The target is TonB from Shewanella, an energy transducer that powers nutrient import across the outer membrane. The site lies mostly on its strands and loops, where exposed nonpolar side chains sit beside positively charged ones.

Target sequence: MDKATQHCQVIGNMRPWSVDQEQRPLFRAVPGYPIQYARMSREGWVNVEVTVNEQGFVSHVEVLDSKGGKQFETETVKAVSKWRYAPKFVDGKPVSAKTWSKISCTL

Starting minibinder, 85 residues: QPYTPEVLRLAREVERRLRFLERNVGRLPTAPSRYQFRILRTMFDEVMRRAALPPDDPTAYTPSEAVELLQIIIREADPLIAEIQ

Co-folded model of the target and the binder:
Amino acid sequence: MDKATQHCQVIGNMRPWSVDQEQRPLFRAVPGYPIQYARMSREGWVNVEVTVNEQGFVSHVEVLDSKGGKQFETETVKAVSKWRYAPKFVDGKPVSAKTWSKISCTL
Amino acid sequence: QPYTPEVLRLAREVERRLRFLERNVGRLPTAPSRYQFRILRTMFDEVMRRAALPPDDPTAYTPSEAVELLQIIIREADPLIAEIQ
Repeated sequence: MDKATQHCQVIGNMRPWSVDQEQRPLFRAVPGYPIQYARMSREGWVNVEVTVNEQGFVSHVEVLDSKGGKQFETETVKAVSKWRYAPKFVDGKPVSAKTWSKISCTL
Repeated sequence: QPYTPEVLRLAREVERRLRFLERNVGRLPTAPSRYQFRILRTMFDEVMRRAALPPDDPTAYTPSEAVELLQIIIREADPLIAEIQ
């Protein structure tokens, strides 16, 4: 099974509020595992707040919490900045909105 | 060249769908569906732009990422086309 070659993965979207959000992930690039951390068998995770604009692009990524070292944060922000969503709609118009995700990096 | 053969093949499939939707956008029955078409057009343009960037650009899409994104655009476009047909 090829899962041994995937070192970081999205654990799912965290949606702390209303189910009427229409923000839907379309594409979520997976962060690269930092080479130095892989050599040290270091594991970690990153929780991020993602701002998705009216066009479905990620306009801001904020690291809320993390474990394992700063290179996990750096790789996570780089990957999350490539993400694409269908934006949230309010009254038929797209709006900027926030969503949350956890990325876990394991060996 | 900036694109692999697989990226080019999928890009043609996306373009065919987006041309159909553009010719028929007035037949999409709801505002969200019409916005979804615009989002897919923007997404396609951005995928092709970022897939053509140098590999060391942090915003570049790899060929594998571009293939996945183009397949997603196709998957999202087909229900819109079905709304028209």

All structures and outcomes here are computed predictions, and real binding may differ. Mutations are always in the binder, and target residues are identified as such.

Problem: A31 in helix 2 grazes target G92, while E65 in helix 3 lies against target F27 and forms a salt bridge with target K82. Would the binder bind better or worse after A31S and E65Y?

Solution: Far worse, by prediction, so the start remains the running best. The variant cannot be placed reliably on the target. Losing the salt bridge is a plausible cause.

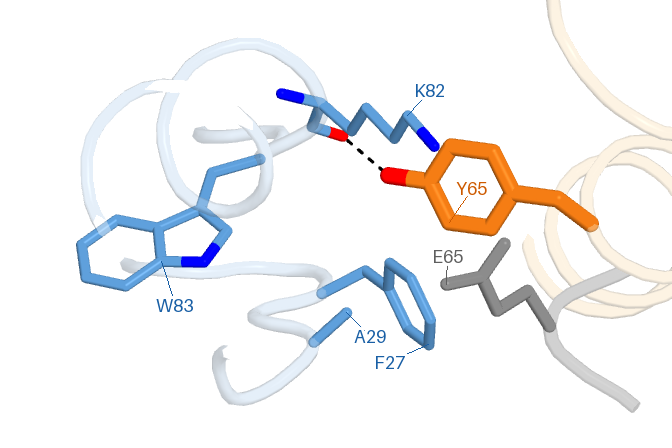
E65Y near target F27, A29, K82 and W83, with the old side chain gray, the new one orange and target residues blue. Dashes in these pictures mark polar contacts in a single prediction; the discussion ignores those that don't recur across predictions.

Problem: Q36 in helix 2 just reaches target R24 and A86. Is the Q36M variant predicted to be the better binder?

Solution: Yes, predicted better, and it becomes the running best. Methionine settles against target A86, whose methyl group probably prefers a nonpolar neighbor to an amide.

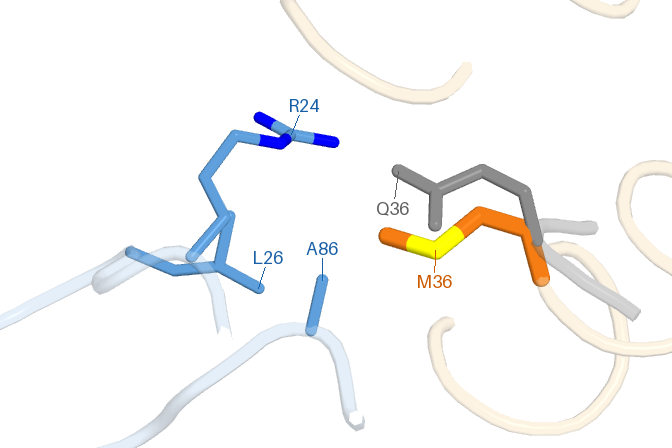
Q36M near target R24, L26 and A86.

Problem: In helix 2, I39 rests on target P87 and E46 on target F57. Are I39V and E46D likely to harm binding?

Solution: No, they are likely beneficial, and both carry forward. The shorter residues keep those contacts, and D46 adds a salt bridge with target R84. That may explain the gain, though neither mutation is tested alone.

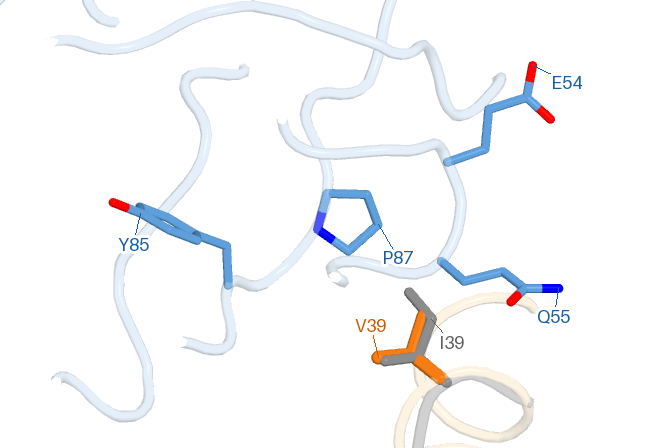
I39V near target E54, Q55, Y85 and P87.

Problem: Loop residue P58 brushes target K78 and K82. Does binding survive P58S intact?

Solution: Yes, predicted binding is similar, and the running best keeps proline. Serine only skims target K82, suggesting that this position contributes little.

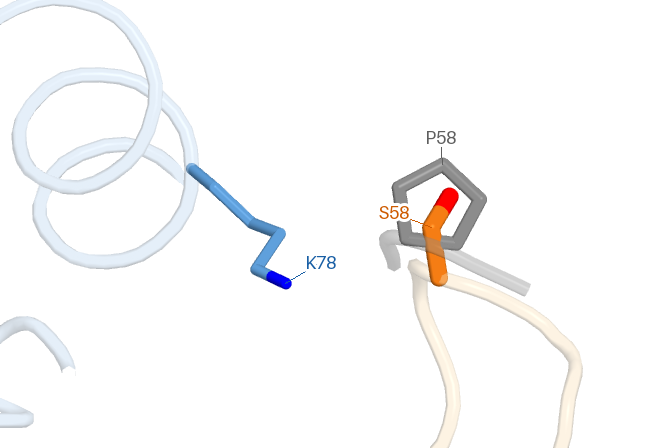
P58S near target K78.

Problem: T42 in helix 2 leans on target F57. Would the binder bind better or worse after T42Q?

Solution: Neither, it is expected to be similar, so T42 stays. Glutamine only grazes target Q55 and F57, while binder V39 gains contact with target Q55, perhaps compensating.

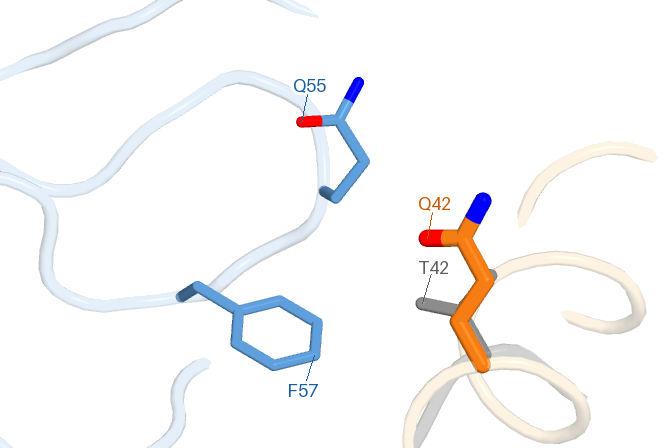
T42Q near target Q55 and F57.

Problem: Y35 in helix 2 hydrogen-bonds to the backbone of target E54 and lies against target E54, P87, F89 and P94. E68 in helix 3 meets target F27. Is the variant with Y35L and E68M predicted to be the better binder?

Solution: No, predicted worse, and it is set aside. M68 still meets target F27, but L35 keeps only target F89 and P94, and binder P32 loses target G92. Leucine probably covers this patch less well than a ring.

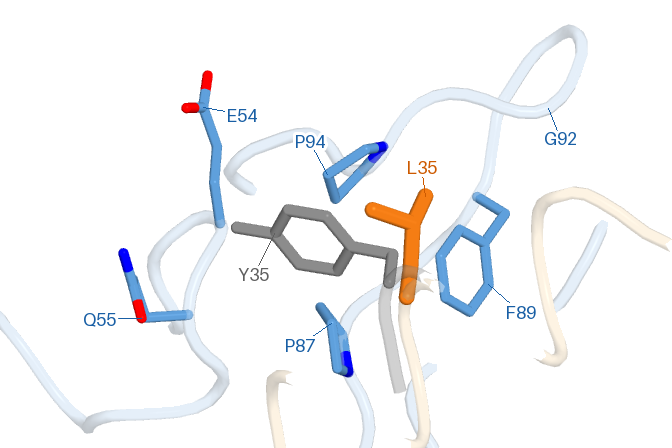
Y35L near target E54, P87, F89 and P94.

Problem: A31 skims target G92, while D46 touches target F57 and pairs with target R84. Are A31S and D46G likely to harm binding?

Solution: Yes, likely harmful, so neither is kept. S31 gains a hydrogen bond to the backbone of target G92, but G46 has no lasting partner. The lost salt bridge and glycine's poor helix propensity may outweigh the new bond.

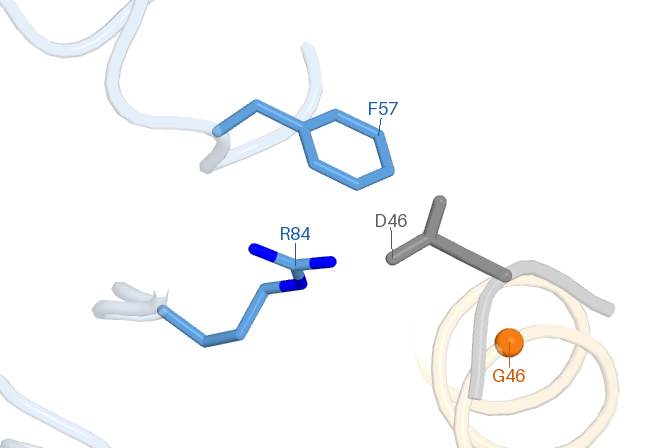
D46G near target F57 and R84.

Problem: E65 contacts target F27 and pairs with target K82. Does binding survive E65V intact?

Solution: No, predicted binding weakens, and E65 stays. Valine has no charge and hardly reaches target F27, while binder A60 and Y61 lose contacts with target K82. The glutamate may hold that lysine in place for the binder's loop.

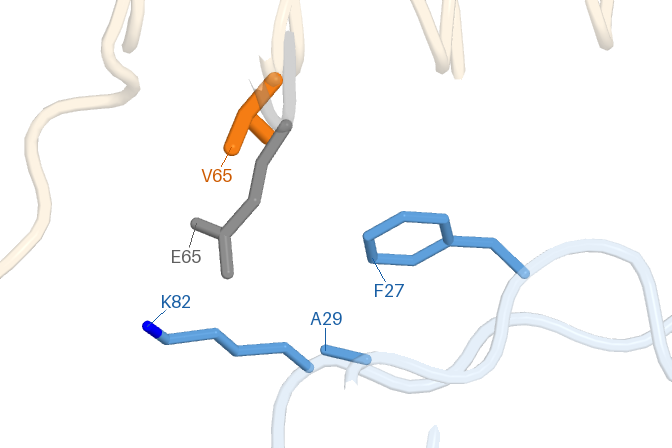
E65V near target F27, A29 and K82.

Problem: Loop residue Y61 lies along target K82 and hydrogen-bonds to target R84. Would the binder bind better or worse after Y61F?

Solution: Better, by prediction, giving a new running best. F61 gives up the hydrogen bond but contacts both target F27 and K82. Binder V39 gains target Q55, and binder M43 gains target G56 and F57. Removing the hydroxyl may let the surfaces fit more closely.

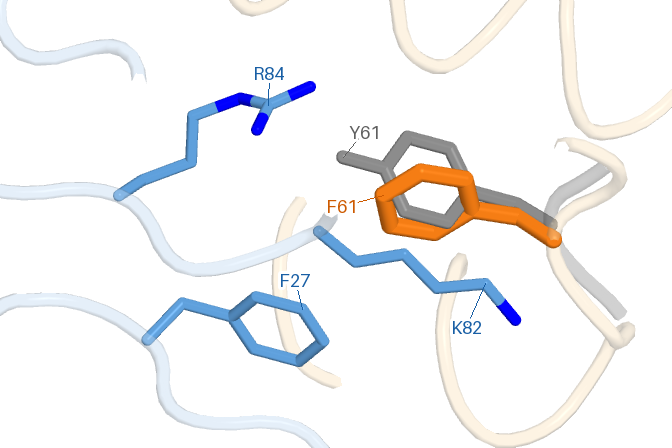
Y61F near target F27, K82 and R84.

Problem: M43 in helix 2 nestles among target L26, G56, F57 and R84, and L69 in helix 3 meets target F27 and R84. Is the variant with M43T and L69W predicted to be the better binder?

Solution: No, predicted far worse, and it is dropped. No dependable complex emerges. Threonine may leave a hollow, or tryptophan may crowd the interface.

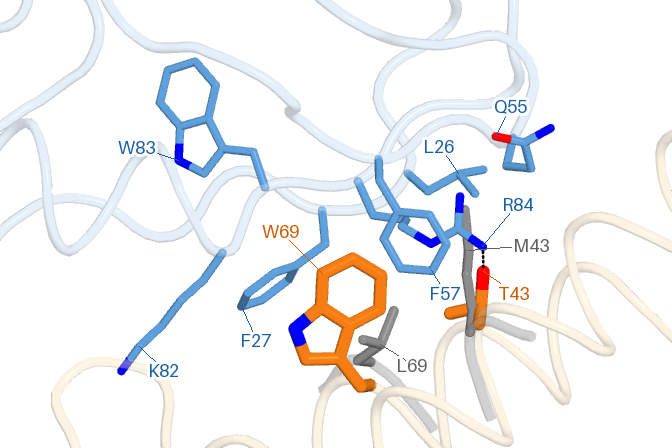
M43T and L69W near target L26, F27, F57 and R84.

Problem: In helix 2, F37 has no consistent target partner, and T42 rests on target F57. Are F37V and T42N likely to harm binding?

Solution: No, likely beneficial, and both join the running best. V37 also lacks a target partner, and N42 only brushes target Q55 and F57, so the contacts do not explain the gain.

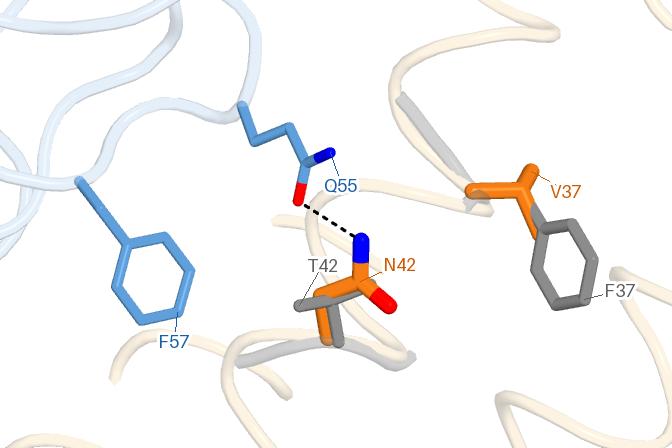
T42N and F37V, shown with target Q55 and F57.

Problem: F61 contacts target F27 and K82, while E76 in helix 3 pairs with target R24 and touches target L26. Does binding survive F61L and E76Q intact?

Solution: No, predicted binding weakens greatly, and both are discarded. L61 merely grazes target K82, and Q76 keeps target L26 but trades the salt bridge for a hydrogen bond. Binder M43 and A60 also lose contacts. Both the ring and the charge may matter.

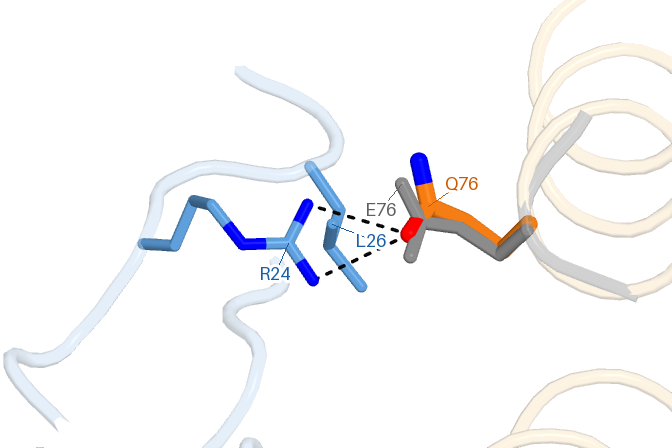
E76Q near target R24 and L26.

Problem: Y35 covers target P87, F89 and P94 and hydrogen-bonds to the backbone of target E54. Would the binder bind better or worse after Y35F?

Solution: Neither, it is modelled as similar, and Y35 stays. Phenylalanine loses target E54 but keeps the rest, while binder A31 settles against target G92. The ring seems to matter more than the hydroxyl.

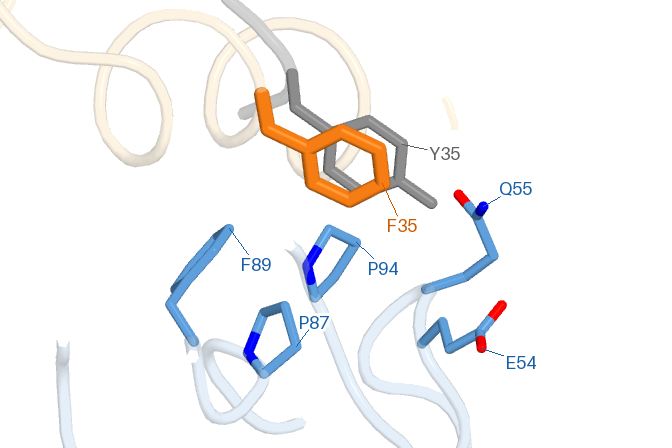
Y35F near target E54, P87, F89 and P94.

Problem: Loop residue T59 skims target K82, and I72 in helix 3 sits on target L26 and F27. Is the variant with T59W and I72L predicted to be the better binder?

Solution: No, predicted far worse, so the running best stands. L72 keeps its partners, but W59 finds none. Binder M36 gains target F89, while binder F61 loses target F27, hinting that tryptophan may disturb the loop.

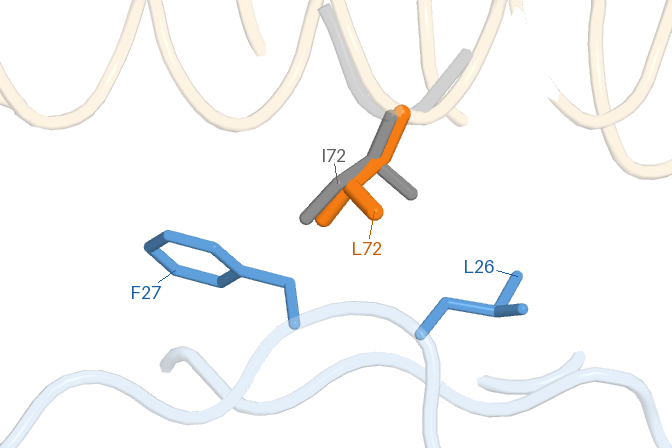
I72L near target L26 and F27.

Problem: A31 lightly touches target G92, and L69 rests against target F27 and R84. Are A31L and L69E likely to harm binding?

Solution: Yes, likely very harmful, and neither is kept. L31 still only skims target G92, while E69 keeps target F27 and forms a salt bridge with target R84. Binder N42 gains packing, but M43 and P32 lose some. Burying a carboxylate may cost more than the bridge repays.

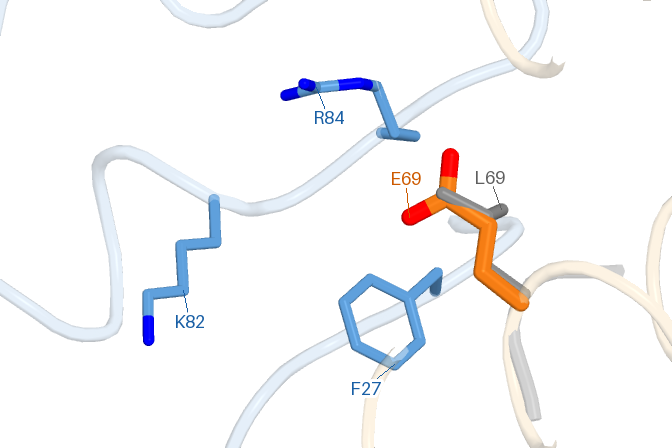
L69E near target F27, K82 and R84.

Problem: F61 lies against target F27 and K82, and E76 pairs with target R24 beside target L26. Does binding survive F61W and E76R intact?

Solution: No, computed binding weakens sharply, and both are dropped. W61 keeps its partners, but R76 puts a positive charge beside target R24, and binder M43 loses target G56 and F57. Repulsion is a likely contributor, and the larger ring may be another.

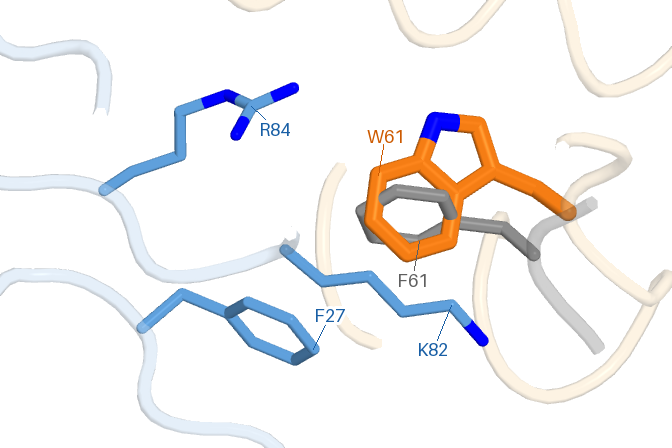
F61W near target F27, K82 and R84.

Problem: R50 in helix 2 sits near the like charge of target R84, and E68 touches target F27. Would the binder bind better or worse after R50Y and E68F?

Solution: Far worse, by prediction, so both are left out. Y50 has no lasting target partner, F68 still meets target F27, and binder M43 loses target G56. These small changes do not explain so large a drop.

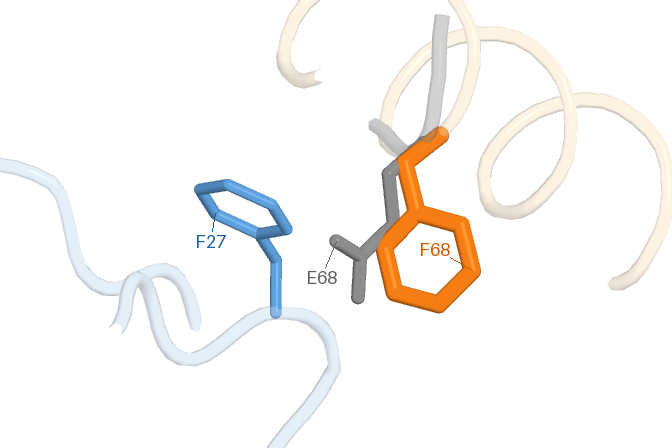
E68F near target F27.

Problem: I72 covers target L26 and F27. Is the I72A variant predicted to be the better binder?

Solution: No, predicted comparable, and I72 stays. Alanine only just reaches target L26, while binder M36 gains target F89. Bulk here appears dispensable, perhaps because contacts elsewhere adjust.

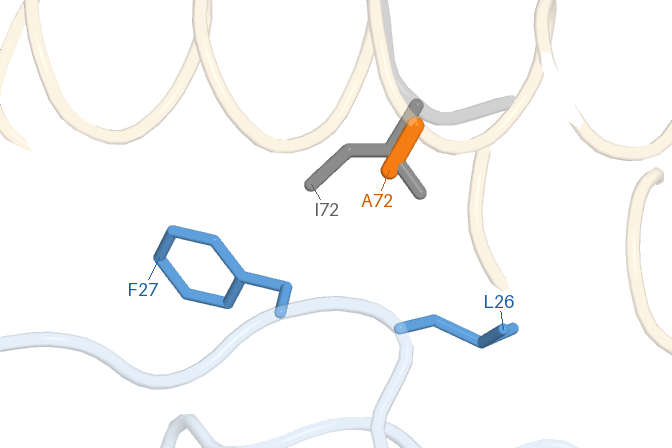
I72A near target L26 and F27.

Problem: N42 brushes target Q55 and F57, and E68 leans on target F27. Are N42Y and E68V likely to harm binding?

Solution: Yes, likely harmful, and neither carries forward. Y42 presses against target Q55 and F57, and V68 keeps target F27. However, binder M43 loses target G56 and F57, and binder F61 loses target F27. Bulk at the edge may displace more useful central contacts.

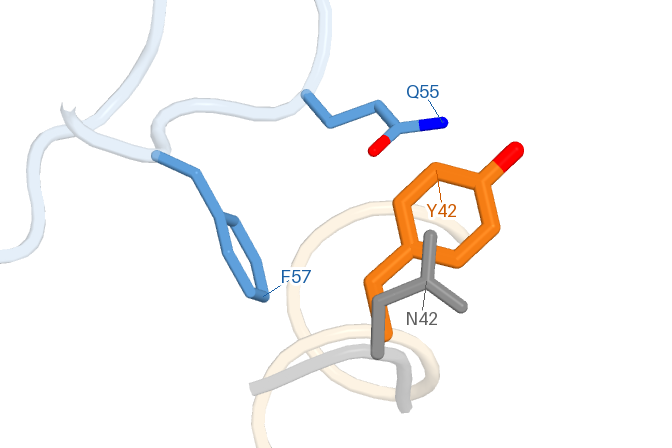
N42Y near target Q55 and F57.

The overall best carries Q36M, F37V, I39V, T42N, E46D and Y61F. It is predicted to bind far better than the start, with a confidently modelled interface.

Its sequence: QPYTPEVLRLAREVERRLRFLERNVGRLPTAPSRYMVRVLRNMFDDVMRRAALPPDDPTAFTPSEAVELLQIIIREADPLIAEIQ

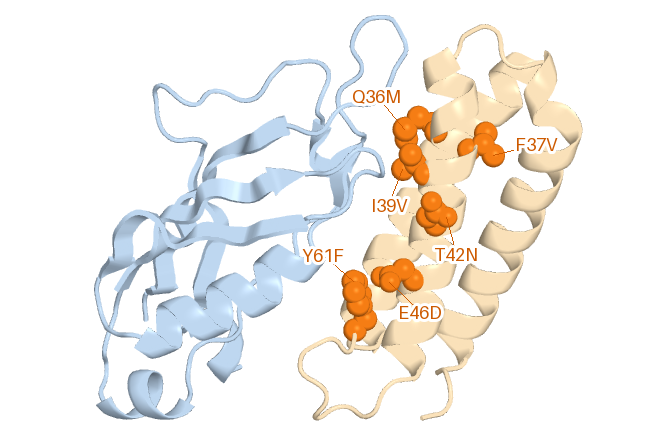
The final complex, with the target pale blue, the binder pale orange and side chains that differ from the start as orange spheres.

What, then, does this target want? Along helix 2, the predictions favor an aromatic ring at 35 over target P87, F89 and P94, methionine at 36 against target A86, valine at 39 on target P87, and methionine at 43 between target L26 and F57. Around target F27, they favor phenylalanine at 61 and leucine at 69. They also favor acidic partners for the site's positive charges: D46 for target R84, E65 for target K82 and E76 for target R24.

The predictions tolerate serine at 58, alanine at 72 and loss of the hydroxyl at 35. They argue against removing those acids, shortening M43, putting charge or bulk at 69, crowding the loop or making E68 nonpolar, though most of these warnings rest on paired mutations. A new hydrogen bond or salt bridge is no guarantee of better predicted binding when existing contacts are lost along with it.